Substitutions in a nanobody against an NTF2 family protein

The starting design is a 119-residue nanobody (VHH) that sits with all three CDR loops against its target, a nuclear transport factor 2 (NTF2) family protein from Candidatus Bathyarchaeota. Every structure and every change in binding here is computed, not measured.

Target sequence: MLSHMELQKIREAVDIYLLAIKTGDYKFFKRAFYPDAVVIYAGENDLKKKVTPIKVFADRIKERHESGTDSEEIPLEVTTSYVGGVANVRLDFKLKIGEKTLYGTDYLNLVKHDNQWKISQKIYDVTRTE

Starting nanobody: EVQLQESGGGLVQAGGSLRLSCAASGRSFSLLDVGWFRQAPGKEREFVAEISSSGSYIYYADSVKGRFTISRDNAKNTVYLQMNSLKPEDTAVYYCAASDFLVPSEKYWGQGTQVTVSS

Modelled complex:
């Protein structure tokens, strides 16, 4: 299997993740993430809240869209590495939430299963707010 | 920006009740999670309760479960903390704080309101 084919498949998984953020639609969360995937914000100091199940995260994004507030994560730089069935994507982002803009970095860890790449973990930090 | 103002504190006998309010001015309060925190003299500020922007997720510290109830009215830009069965150990300055759920560490803090529970 050619390496640029795998990189394209990994990028397709990331693109579906970006659609999930933009739309708040559960179908894109289910396509982009394993069911037991987690989201971790580096700046969270309460260890009881450090790890967010993907279902809860998806609910929160969906609720934001239902309230009429758009959100969109725009990639500024994307760096991908993989070996075998594991991949890491560094996604430097601009995130627009209504009138607010956040800048930060996602590290997305992906695992290949049945010829599909899905996210097992999203770990992120926010470095600047405008 | 958002600015927060707590009210409803005061002196109350043990076993009594108080209702705190956190009123917001500025924009987008209905988009923010709101929590209550408290700080007793010489202690670290501690989490009390939190309600998500829509009200669909609610969290309590173990020490207040069953006694305190958090709620919100987004039309009035206000979050409430109903405190029942108050104990002397609930004595503290109570702060409300608001944040976007994506960046919970970046909070907008109120000025605080004193709650004193006498025996």

Numbering runs sequentially along each chain, with no antibody scheme. In CDR3, F101 lies against target F57, R60, I61 and R64, and binder residues 103 to 105 gather around target Y41. Binder D33 and D100 form salt bridges with target R60 and R64, respectively. In CDR2, E50 pairs with target K49, and Y57 rests on the helix carrying those arginines. Each mutant is compared with the parent sequence, meaning the best design so far.

I'd call D33S with S53G a predicted loser for binding the target. Binder D33 trades its salt bridge with target R60 for a serine hydrogen bond, while position 53 only grazes that arginine before and after. Framework F37 and F47 gain contacts with target D46 and L47. The lost charge pair is the likely cost, though the substitutions are not separated.

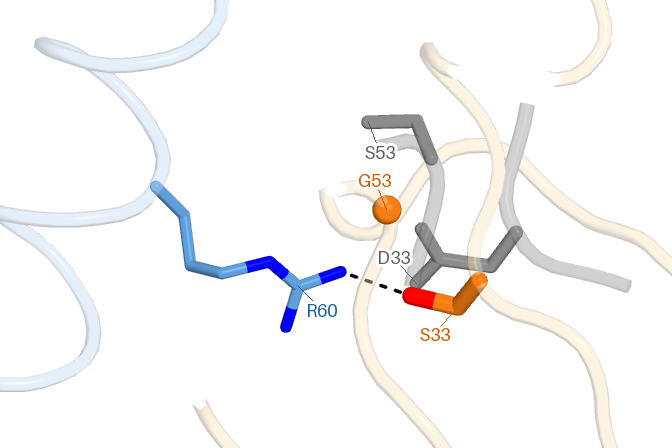
D33S and S53G beside target R60, with old side chains in gray, new ones in orange and target residues in blue. Each close-up shows one of several predicted models, with close polar atoms joined by dashes; the description keeps to bonds found in a majority of the models.

For the S54Y mutant, predicted affinity falls relative to the parent sequence. The serine hydrogen-bonds to target E63, whereas the tyrosine lies across target E63 and S67 and bonds to S67 instead. A small hydrogen-bond donor next to the carboxylate may be worth more than the added surface.

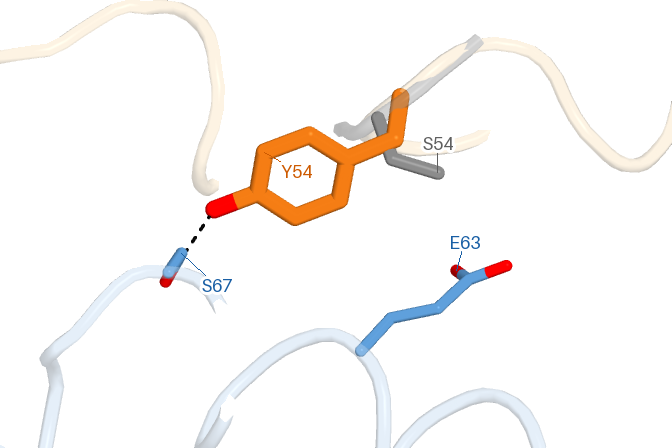
S54Y with target E63 and S67.

If D33H with S54K is tested, it is expected to come out far behind the parent sequence. The histidine still touches target R60 but forms no salt bridge. The lysine gives up the hydrogen bond to target E63, lying along it and pairing with target E66. Binder Y57 also loses contact with target R60. The new charge pair apparently cannot repay these losses.

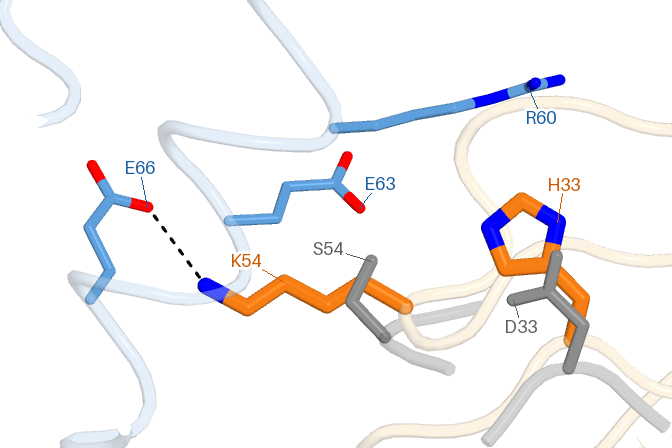
D33H and S54K with target R60, E63 and E66.

According to the prediction, Y57W makes the binder much worse at holding the target. The tyrosine rests on target V56, D59 and R60 and hydrogen-bonds to D59. Tryptophan is bulkier and lacks the hydroxyl, but the mutant has no reliable placement, so a poor fit is only a guess.

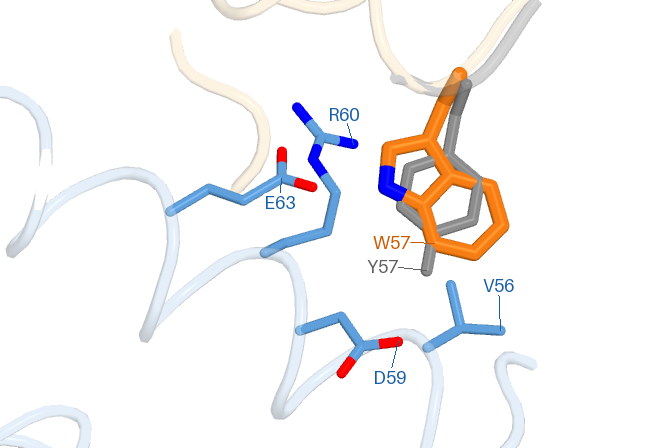
Y57W with target V56, D59, R60 and E63.

Introduced together, E50W and Y57E improve the predicted affinity. Binder position 50 exchanges its salt bridge with target K49 for hydrophobic contact with target L47, and the new E57 only brushes target R60. Binder F47 and Y59 also meet target L47, while binder F37 reaches target D46. Surrounding a loop leucine with aromatic rings plausibly outweighs the lost helix contacts, but neither substitution can take the credit alone. Both are carried into the parent sequence.

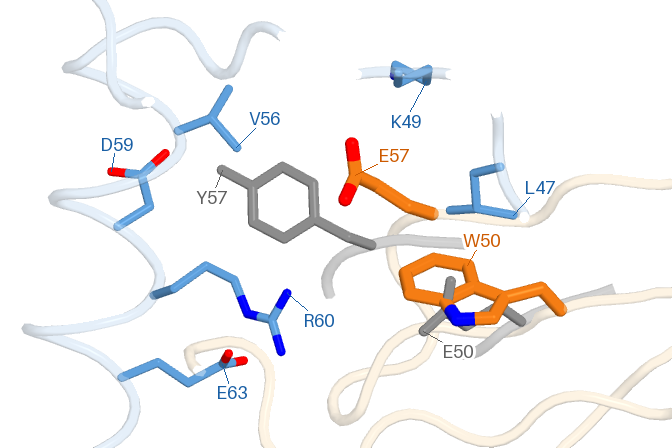
E50W and Y57E with target L47, K49, V56, D59, R60 and E63.

On the prediction, I'd call E106M a heavy loser. The glutamate hydrogen-bonds to target T129, a role methionine fills poorly. The mutant cannot be placed with any certainty, so the need for a polar or acidic group here is an inference from the old contact.

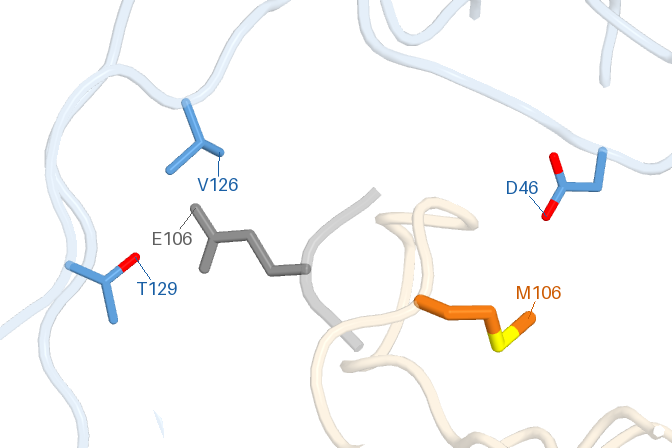
E106M laid onto the parent's pose, with target D46, V126 and T129.

For S53G with F101Y, computed affinity falls sharply. Binder S53 hydrogen-bonds to target R60 in the current parent, and glycine loses that bond. The tyrosine keeps the phenylalanine's contacts and adds hydrogen bonds to target R64 and the backbone of target I61. The cost could lie in the missing serine, a looser CDR2 or a hydroxyl in a partly hydrophobic site.

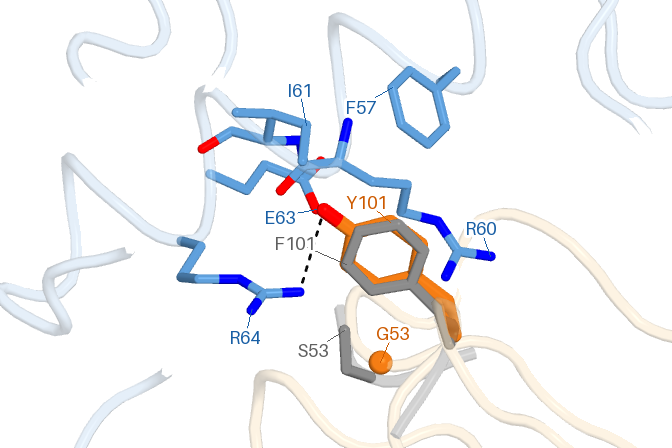
S53G and F101Y with target F57, R60, I61, E63 and R64.

If S105D is tested, it is predicted to come out about level with the parent sequence. Aspartate keeps the hydrogen bond to target Y41 and the contacts with target Y41, G43 and E44, and adds a bond to the E44 backbone. Placing an acid beside that glutamate may cancel the gain. The parent keeps S105.

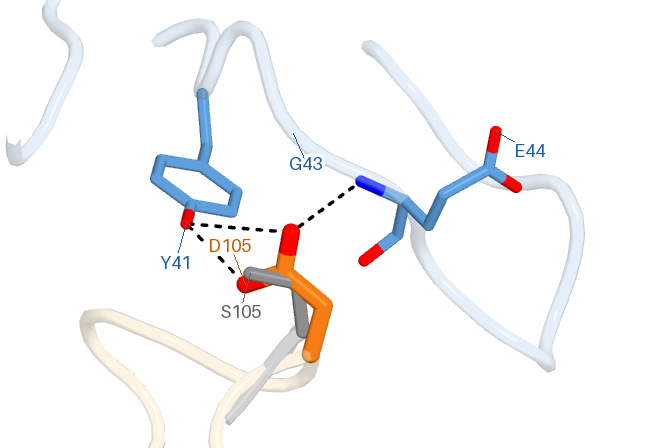
S105D with target Y41, G43 and E44.

According to the prediction, S52G with P104F leaves the binder far less able to hold the target. In the parent, S52 makes only glancing contact with target R60, and P104 sits against target Y41. No dependable structure emerges for the mutant. Adding glycine and removing proline could each loosen a loop, but the contacts do not settle the cause.

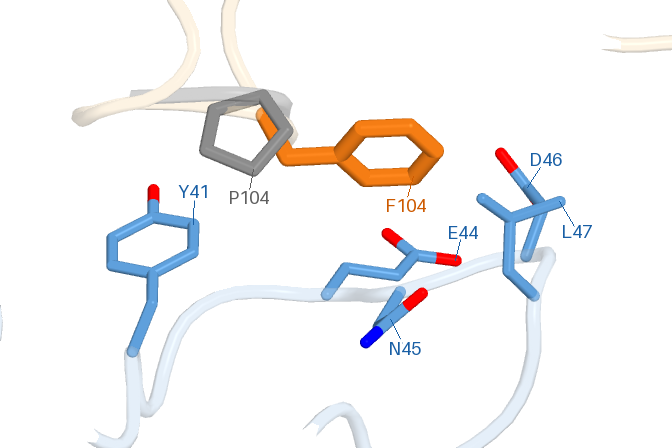
P104F with target Y41, E44, N45, D46 and L47.

Introduced into the binder, Y59S and P104I severely compromise the modelled affinity. Serine loses the tyrosine's contact with target L47 and K49, including the hydrogen bond to K49. Isoleucine still meets target Y41, but nearby binder L102 loses its backbone hydrogen bond to target Y124, and binder F101 leaves target R64. Despite new contacts elsewhere, both the missing ring and a reshaped CDR3 may hurt.

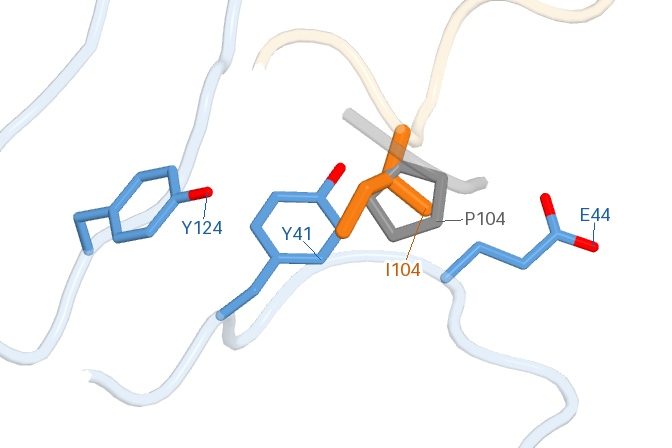
P104I with target Y41, E44 and Y124.

I'd call S105L a loser by a wide predicted margin. Leucine keeps contact with target E44 but leaves target G43 and Y41, and it cannot replace the serine's hydrogen bond. Binder V103 also comes off target Y41, and binder Y108 loses a hydrogen bond to target K100. A purely nonpolar side chain here seems to unseat neighbouring parts of the loop.

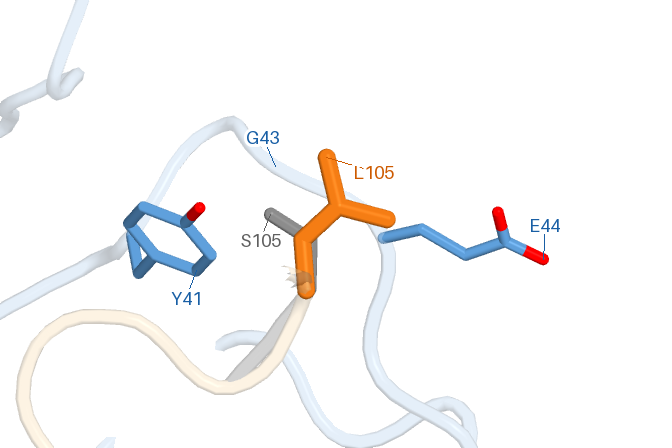
S105L with target Y41, G43 and E44.

For R27K with D33Y, predicted affinity drops far below that of the parent sequence. Binder R27 only skims target E99, and lysine finds no lasting partner. The tyrosine lies against target R60 and hydrogen-bonds to it, but the salt bridge is gone, along with contacts to target Y41, T69 and K100. As with serine and histidine at position 33, I suspect the missing negative charge.

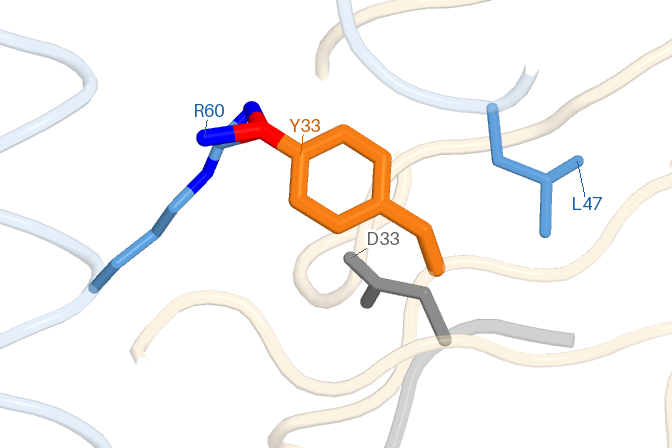
D33Y with target L47 and R60.

If D33G is tested alone, it is expected to finish far behind the parent sequence. Glycine removes the side chain that pairs with target R60, and the mutant has no trustworthy bound arrangement. This isolates position 33, and it fits the idea that every replacement tried there suffers from losing the carboxylate.

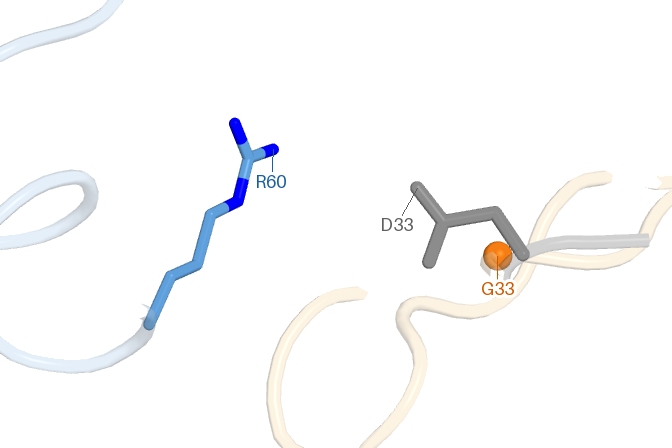
D33G with target R60.

According to the prediction, Y59D with S105Y makes the binder about as good at holding the target as before. The aspartate abandons target L47 and K49, while Y105 leaves the patch around target Y41 for target L102, V126 and T129. The nanobody shifts, and its W50 gains a hydrogen bond to the backbone of target L47. New contacts in a different pose appear to balance the losses. Neither substitution is kept.

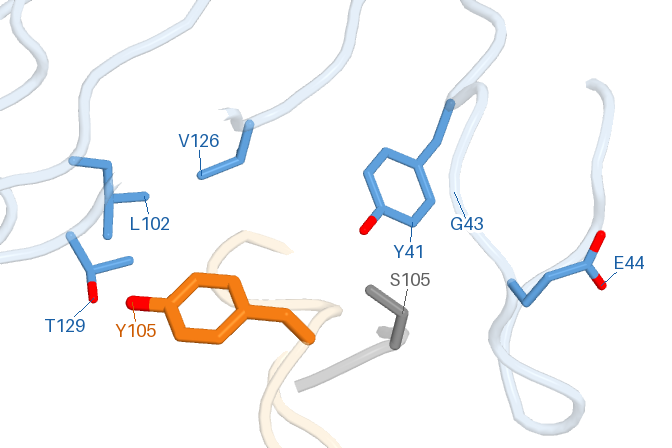
S105Y with target Y41, G43, E44, L102, V126 and T129.

Introduced into the binder, D100S gives a lower predicted affinity. The salt bridge with target R64 disappears, the serine finds no stable partner, and binder L31 leaves target T69. This arginine, like target R60, seems to want an acid opposite it.

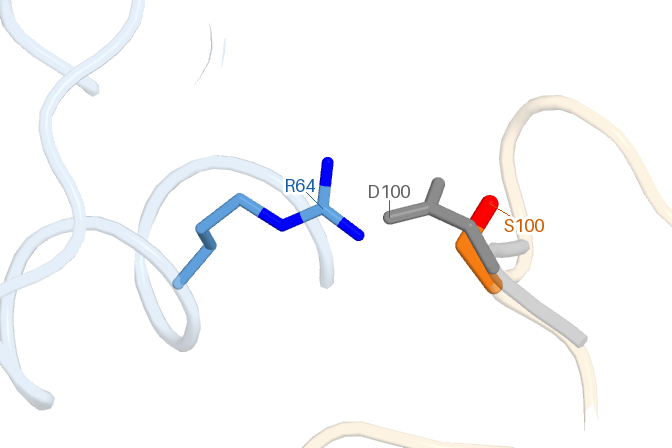
D100S with target R64.

I'd call K107E a predicted winner for binding the target. The lysine forms a salt bridge with target D46. The glutamate instead lies along target N45, D46 and L47 and hydrogen-bonds to the D46 backbone, despite the nearby like charge. The nanobody repositions so that framework R45 pairs with target D46, binder W50 bonds to the backbone of target L47, and binder L31 moves from target T69 to R64. Binder F47 and Y59 let go of target L47. Local charge alone would suggest a loss, so the gain probably comes from the new seating. K107E is kept.

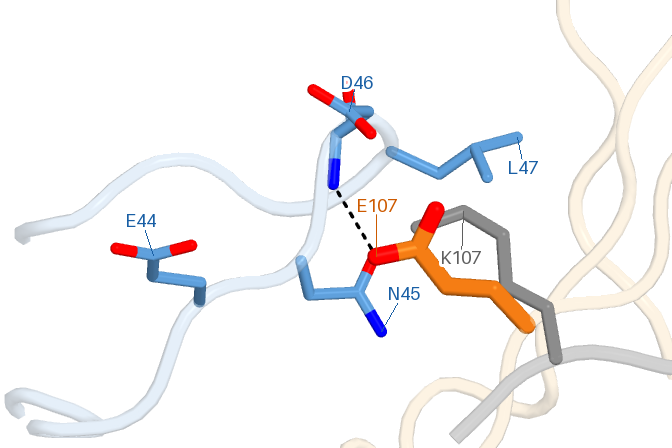
K107E with target E44, N45, D46 and L47.

The best design carries E50W, Y57E and K107E. It is predicted to bind far better than the start, and its interface is modelled with confidence.

Final nanobody: EVQLQESGGGLVQAGGSLRLSCAASGRSFSLLDVGWFRQAPGKEREFVAWISSSGSEIYYADSVKGRFTISRDNAKNTVYLQMNSLKPEDTAVYYCAASDFLVPSEEYWGQGTQVTVSS

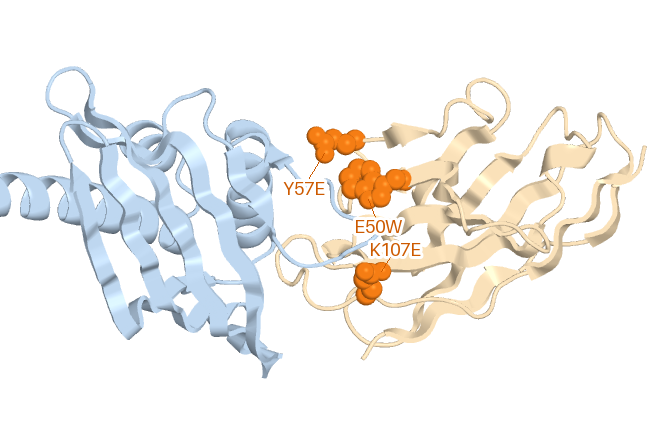
The whole final complex, with the target in pale blue, the binder in pale orange and the E50W, Y57E and K107E side chains as orange spheres.

The predictions favor acids facing the target's helical arginines: binder D33 for R60, supported by a hydrogen bond from binder S53, and binder D100 for R64. They also favor a close wrap around the target loop from N45 to K49. There, binder W50 covers L47, binder Y59 meets K49, binder E107 bonds to the backbone, and framework F37, R45 and W109 surround D46. The evidence for binder W50 and E57 applies only to the pair.

In CDR3, the favored design keeps the hydrophobic run from F101 to P104, which in the final pose spans target F57, I61, L102 and Y41. It also keeps binder E106, now paired with target K100. Before the final shift in pose, binder position 105 tolerates aspartate, or tyrosine alongside Y59D, but not leucine, which suggests a preference for some polar character.

The predictions argue against removing the binder's acids at 33, 100 or 106, and against tyrosine at 54 or tryptophan at 57. Glycines at 52 or 53, F101Y and replacements of P104 also fare poorly, though only tested in pairs. An added hydrogen bond or salt bridge does not guarantee better predicted binding: both improvements give up an existing salt bridge and gain contact around target L47.